# Nanobody mutants against Corynebacterium bovis ThiS

Target, the thiamine biosynthesis protein ThiS: MERMMICTDVNGEEHCVEPATTVAELVGGIVDSTRGIAVAVDGRVLPRDRWSETLGDLRPESVDILTVVQGG

Starting binder, a 118-residue nanobody: QVQLVEYGGGSVQAGGYLRLSCVASGSTSSILVTGWYRQAPGKERELVASITNVGRTRYADSVKGRFTISRDNAKNTVYLQMNSLKPEDTAVYYCAAETVPRADIPYWGQGTQVTVSS

The two are predicted to dock like this:
Amino acid sequence: MERMMICTDVNGEEHCVEPATTVAELVGGIVDSTRGIAVAVDGRVLPRDRWSETLGDLRPESVDILTVVQGG
Amino acid sequence: QVQLVEYGGGSVQAGGYLRLSCVASGSTSSILVTGWYRQAPGKERELVASITNVGRTRYADSVKGRFTISRDNAKNTVYLQMNSLKPEDTAVYYCAAETVPRADIPYWGQGTQVTVSS
């Protein structure tokens, strides 16, 4: 069985996961709730409908978990 | 809901510098990522630099060490400091903002021309 991990920077800290790990799974393991959260991959926002994509496919250098600011 | 206006373009000789400004208005608290893009004639628009709402930056390899993106939240302005300019940096430079809830469709400025001559 071939063992492979994808490591990426998440908000300044290294996280290593299996390639089949989705963005949704990665984020869910870090935050208590995904409500009010946005994700940027390599400096560009990844829309929520793409959070089913895997780290093996994306191979990101960085992931930023961003808080959506309410109003003004 | 967000309007962007670029300032600071112009003509300079190689080795020179320029500072671009992107002034945002409207629902600016909804901005997640601001980016500078450029498009040279006959080429596709490419991301040059980006900055998130928490200040993390990313640069294209072709500009690393020469360009710096920064933000002044009090002025709702994102800057691109361009040093050691080369003729291949000649392009129209666009500011773009990725926002809530339309994160997959950026708001764009109208662009500003940068021309670098030998």

The site combined the target's nonpolar A38, V45, L66 and V68 with its loop from D42 to P47 and the acidic D9, E61 and D64. All three of the binder's CDR loops reached this surface. Numbering is sequential along each chain, not by an antibody scheme.

Nothing was measured: every structure and binding outcome was a computational prediction.

## Mutant 1: V to M at position 33, R to K at 56

Binder V33 in CDR1 touched target V45, and R56 in CDR2 formed salt bridges with target D9 and D64. By the model's reckoning, this mutant was a weaker binder than the start, which remained the working design. No reliable pose emerged to explain why, although both changes preserved charge.

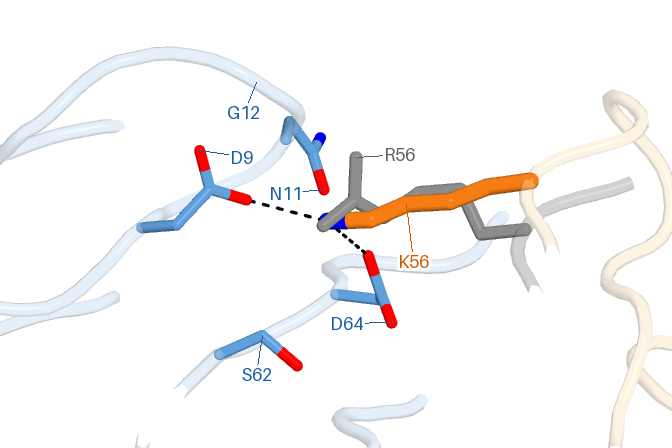
R to K at position 56 near target D9 and D64, with the old side chain gray, the new orange and the target blue. Throughout, dashed lines are the polar contacts of just the one model drawn; a bond that most other predictions lack is treated as absent in the text.

## Mutant 2: S to P at position 29, L to V at 32, V to A at 33, R to L at 56

In CDR1, S29 hydrogen-bonded to the backbone of target G71 and G72, L32 lay against target A38, V45 and L66, and V33 shared V45. Binder R56 paired with target D9 and D64. The predicted effect was to reduce binding. The pose was uncertain, but smaller nonpolar side chains and the lost charge were plausible costs.

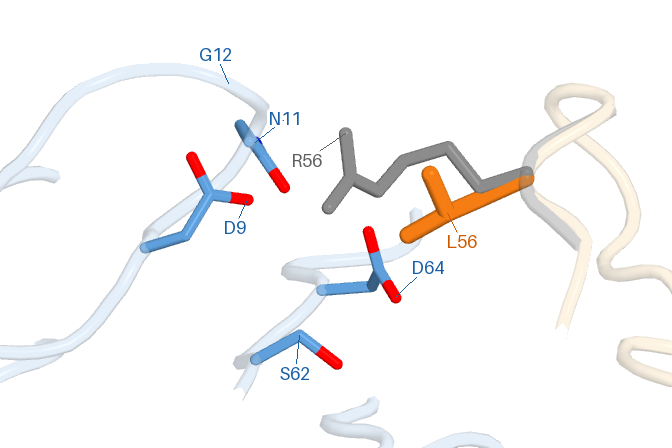
R to L at position 56, overlaid on the earlier pose near target D9 and D64.

## Mutant 3: S to D at position 29, T to Y at 52, R to Q at 58, D to F at 104

Binder S29 held the target's tail, and T52 grazed target D64 and L66. R58 in CDR2 met target D42 and E61, while D104 in CDR3 touched target P47. The modelled hold became much looser. Without a dependable pose, no single change could be blamed.

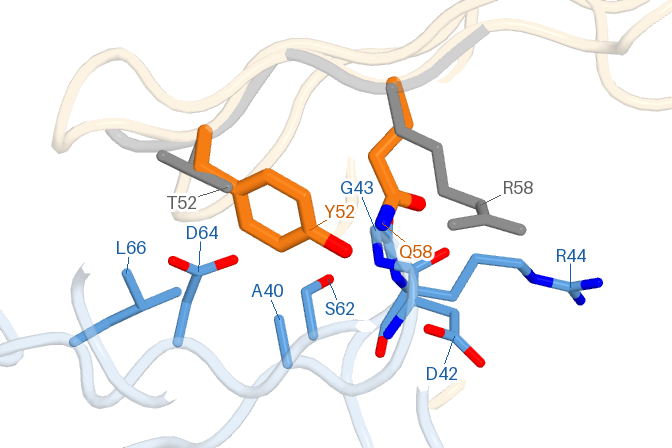
R to Q at position 58 and T to Y at 52, overlaid on the earlier pose near target D42, D64 and L66.

## Mutant 4: S to K at position 29, L to W at 32, R to Y at 56, E to Y at 98

Binder S29, L32 and R56 met the target's tail, nonpolar patch and aspartates, respectively. E98 in CDR3 hydrogen-bonded to the backbone of target V45. All told, the mutant was predicted to bind far more weakly. Its placement was unresolved; three new aromatic side chains may have crowded the interface.

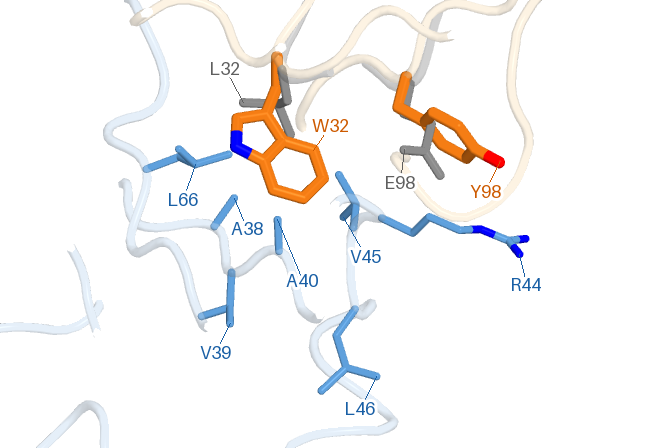
L to W at position 32 and E to Y at 98, overlaid on the earlier pose near target A38, V45 and L66.

## Mutant 5: R to K at position 56, E to W at 98

Binder R56 bridged target D9 and D64, and E98 rested on target V45. Our model suggested that the pair greatly hindered recognition. There were no trustworthy contacts to explain it.

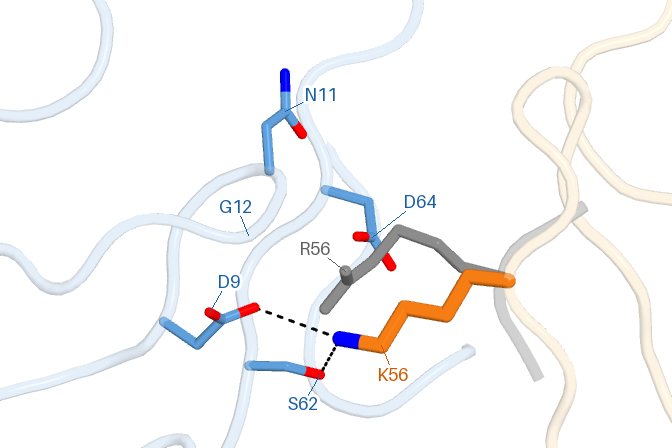
R to K at position 56 near target D9, S62 and D64.

## Mutant 6: L to I at position 32, N to V at 53, R to N at 56, E to R at 98

Binder L32 and E98 shared target V45, N53 skimmed target L66 and T67, and R56 engaged the target's aspartates. The model rated this a much weaker binder and settled on no pose. Removing the charge facing target D9 and D64 may have contributed.

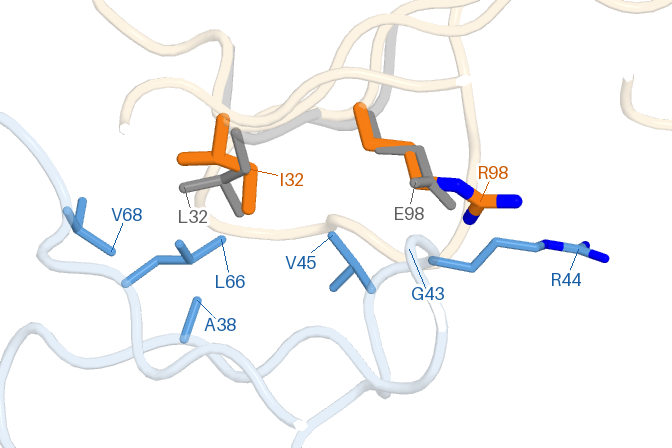
E to R at position 98 and L to I at 32, overlaid on the earlier pose near target R44, V45 and L66.

## Mutant 7: S to P at position 29, T to S at 52, N to G at 53, D to F at 104

Binder S29 held the target's tail, T52 and N53 brushed target L66, and D104 touched target P47. Together the changes sharply reduced computed binding. The geometry was unclear, though proline and glycine could have altered the loops' shapes.

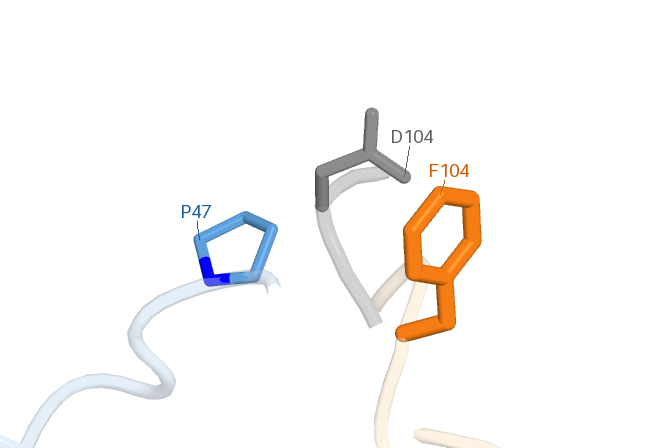
D to F at position 104, overlaid on the earlier pose beside target P47.

## Mutant 8: S to L at position 30, R to F at 58

Binder S30 had no lasting contact, while R58 lay against target D42 and formed a salt bridge with target E61. The predicted hold became much tighter, and this became the working design.

Binder F58 covered target D42 and G43, and binder L47 and S50 also settled against G43. L30 only grazed target V68. Glycine leaves its backbone accessible to a flat ring, so F58 was the likelier contributor, though it was not tested alone. The gain came despite losing the salt bridge and bringing binder D61 near the like-charged target E61.

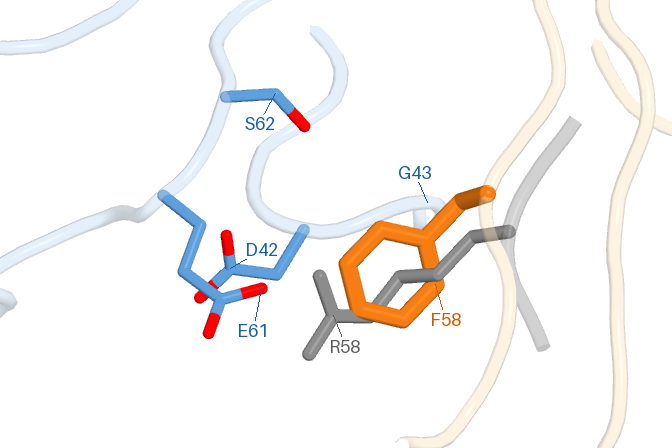
R to F at position 58 near target D42, G43 and E61.

## Mutant 9: F to K at position 58, E to V at 98

Binder F58 covered target D42 and G43; E98 touched target R44 and bonded to the V45 backbone. Overall, the mutant was expected to bind far more weakly. No pose was convincing, but losing both the ring and a hydrogen-bond acceptor was a possible cause.

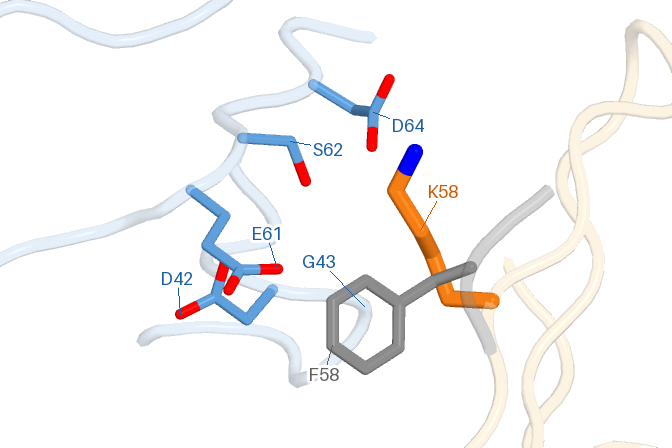
F to K at position 58 near target D42 and G43.

## Mutant 10: T to V at position 28, S to H at 29, V to M at 33, R to K at 56

Binder T28 had no stable partner, S29 now brushed target V68, and V33 touched target V45. R56 met target D9, N11 and D64. Our model suggested enhanced recognition, and all four changes entered the working design.

The longer M33 reached target A40, G43 and L66, while K56 kept both salt bridges and added a hydrogen bond to target S62. Binder L32 moved from target V45 to T67 and V68; binder V28 and H29 gained no contacts. The same M33 and K56 had fared poorly in mutant 1, so their value probably depended on the surrounding residues, perhaps F58.

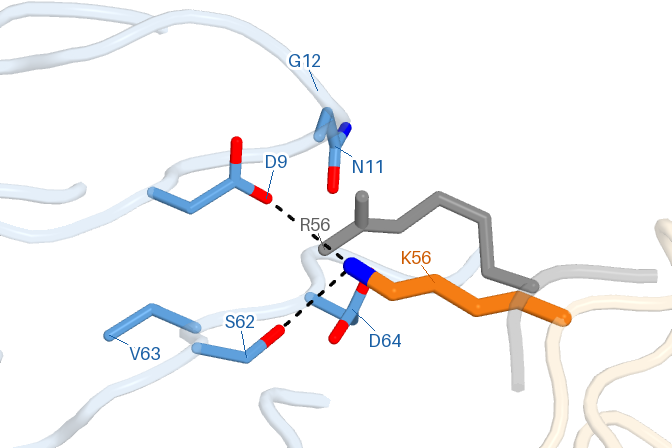
R to K at position 56 near target D9, S62 and D64.

## Mutant 11: H to S at position 29, F to K at 58

Binder H29 skimmed target V68, and F58 lay over target D42 and G43. By the model's reckoning, this was a far weaker binder. It could not be placed reliably. Since H29 touched so little, losing the ring was the likelier cause.

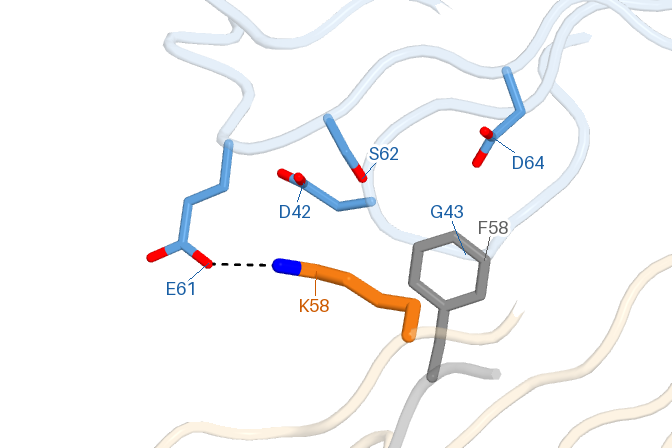
F to K at position 58 near target D42, G43 and E61.

## Mutant 12: L to K at position 32, M to E at 33, N to S at 53, E to F at 98

Binder L32 and M33 both met target L66, N53 bonded to the target's T67 backbone, and E98 touched target V45. The changes greatly reduced predicted binding. No clear pose formed, possibly because charges are costly to bury against a nonpolar patch.

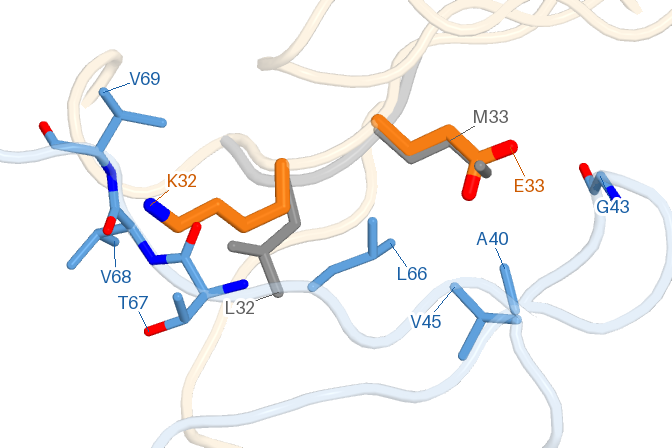
L to K at position 32 and M to E at 33, overlaid on the earlier pose near target A40, V45 and L66.

## Mutant 13: H to S at position 29, M to V at 33, F to R at 58, D to G at 104

Binder H29 grazed target V68, and M33 and F58 shared target G43. D104 touched target P47 and bonded to the R48 backbone. The computed hold was much looser.

The binder shifted, losing its hydrogen bonds to target G43 and R48, and V33 reached only target V45. R58 formed salt bridges with target D42 and E61, which apparently could not compensate.

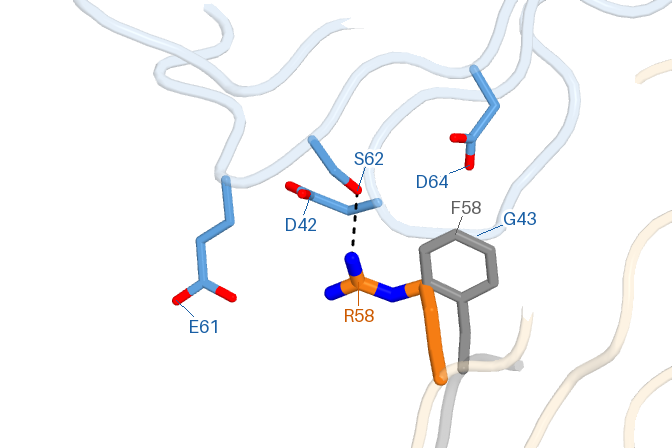
F to R at position 58 near target D42, G43 and E61.

## Mutant 14: F to Y at position 58, D to M at 104

Binder F58 sat on target D42 and G43, and D104 engaged target P47 and R48. All told, predicted binding was far weaker.

Y58 added hydrogen bonds to target S62 and D64, while M104 kept target P47 but lost the R48 bond. That loss, or the cost of stripping water from tyrosine's hydroxyl, may have outweighed the new bonds.

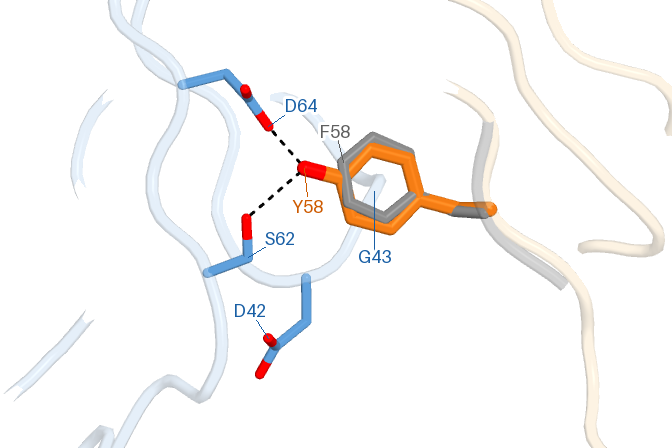
F to Y at position 58 near target D42, S62 and D64.

## Mutant 15: S to T at position 50, F to H at 58

S50 in CDR2 bonded to the backbone of target G43, which binder F58 also touched. Our model suggested that the pair hindered recognition.

T50 touched G43 without that bond. H58 bonded to the target's D42 backbone, but the binder's bonds to target S62 and R48 disappeared, probably an unfavorable trade.

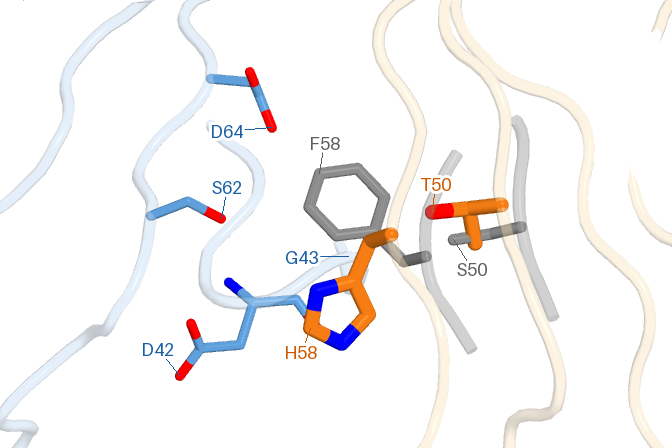
F to H at position 58 and S to T at 50 near target D42 and G43.

## Mutant 16: L to M at position 30, D to N at 104

Binder L30 brushed target V68, and D104 met target P47 and R48. The model judged this a weaker binder than the working design.

M30 rested on target V68 while binder V100 left it, and N104 retained the aspartate's contacts. The contacts explained little, though a negative charge near target R48 may have mattered.

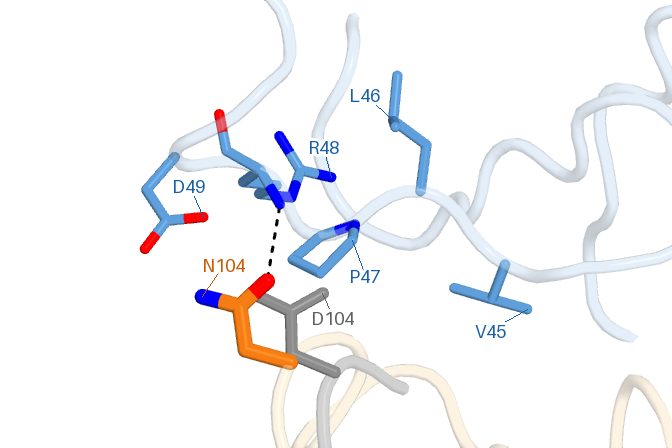
D to N at position 104 near target P47 and R48.

## Mutant 17: S to K at position 50, F to Y at 58

Binder S50 and F58 converged on target G43. Replacing them cut predicted binding sharply.

K50 kept the backbone bond, and Y58 again bonded to target S62 and D64. However, binder M33 lost its packing against target G43, as did K56 against target D64, suggesting that the larger side chains displaced their neighbors.

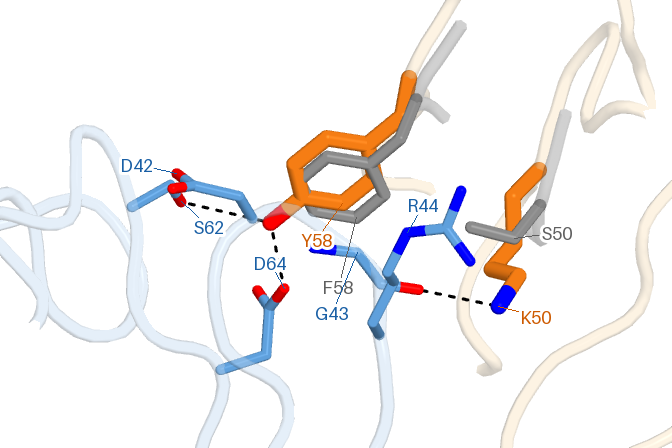
F to Y at position 58 and S to K at 50 near target G43, S62 and D64.

## Mutant 18: L to I at position 32, E to W at 98

Binder L32 lay along target L66, T67 and V68, and E98 touched target V45. The predicted hold tightened, and both changes were kept.

I32 met target A38, L66 and T67, W98 rested on target V45, and binder V100 traded target V68 for I37. E98 had already lost its backbone bond, so a nonpolar ring plausibly suited V45 better. Neither change was isolated, and each had appeared in a poorly rated combination (mutants 5 and 6).

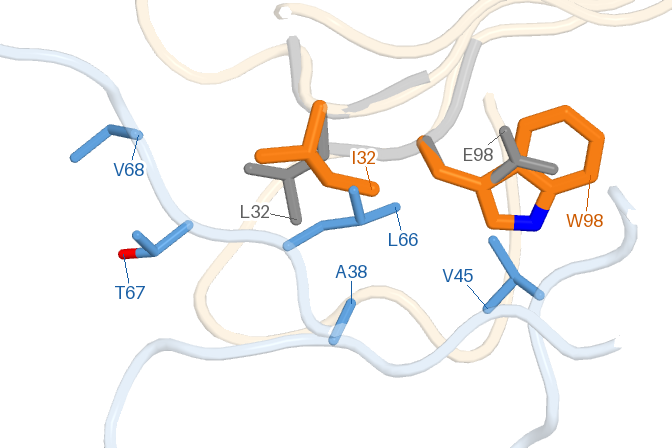
L to I at position 32 and E to W at 98 near target A38, V45 and L66.

## The final design and the target's preferences

Mutant 18 was the best overall, predicted to bind far better than the start. It combined the changes from mutants 8, 10 and 18.

Final sequence: QVQLVEYGGGSVQAGGYLRLSCVASGSVHLIIMTGWYRQAPGKERELVASITNVGKTFYADSVKGRFTISRDNAKNTVYLQMNSLKPEDTAVYYCAAWTVPRADIPYWGQGTQVTVSS

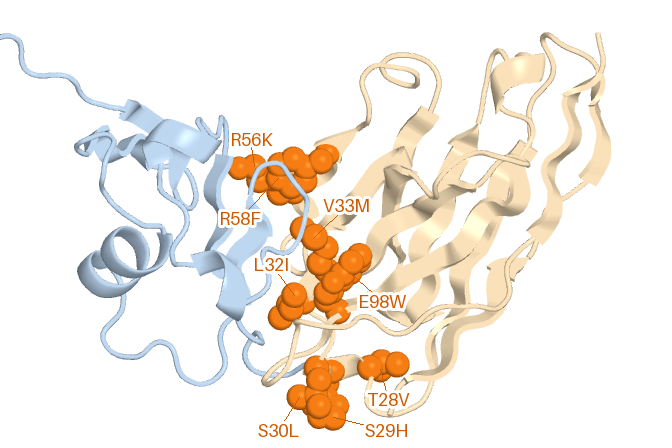
The final complex, with the target pale blue, the binder pale orange and the changed side chains as orange spheres.

The predictions favored nonpolar binder side chains, I32, M33 and W98, over target A38, A40, V45 and L66. At target D42 and G43, they favored phenylalanine at binder position 58, with a small hydrogen-bonding serine at 50. Around this core, they favored a positive residue at 56 facing target D9 and D64, and aspartate at 104 beside target P47 and R48.

They disfavored mutants with charges at binder positions 32 and 33, a neutral residue at 56 or 104, or any tested replacement for F58, even one adding hydrogen bonds or salt bridges. Every mutant carried several changes, so these preferences remained inferences, and M33, K56, I32 and W98 featured in predicted gains only once L30 and F58 were in place.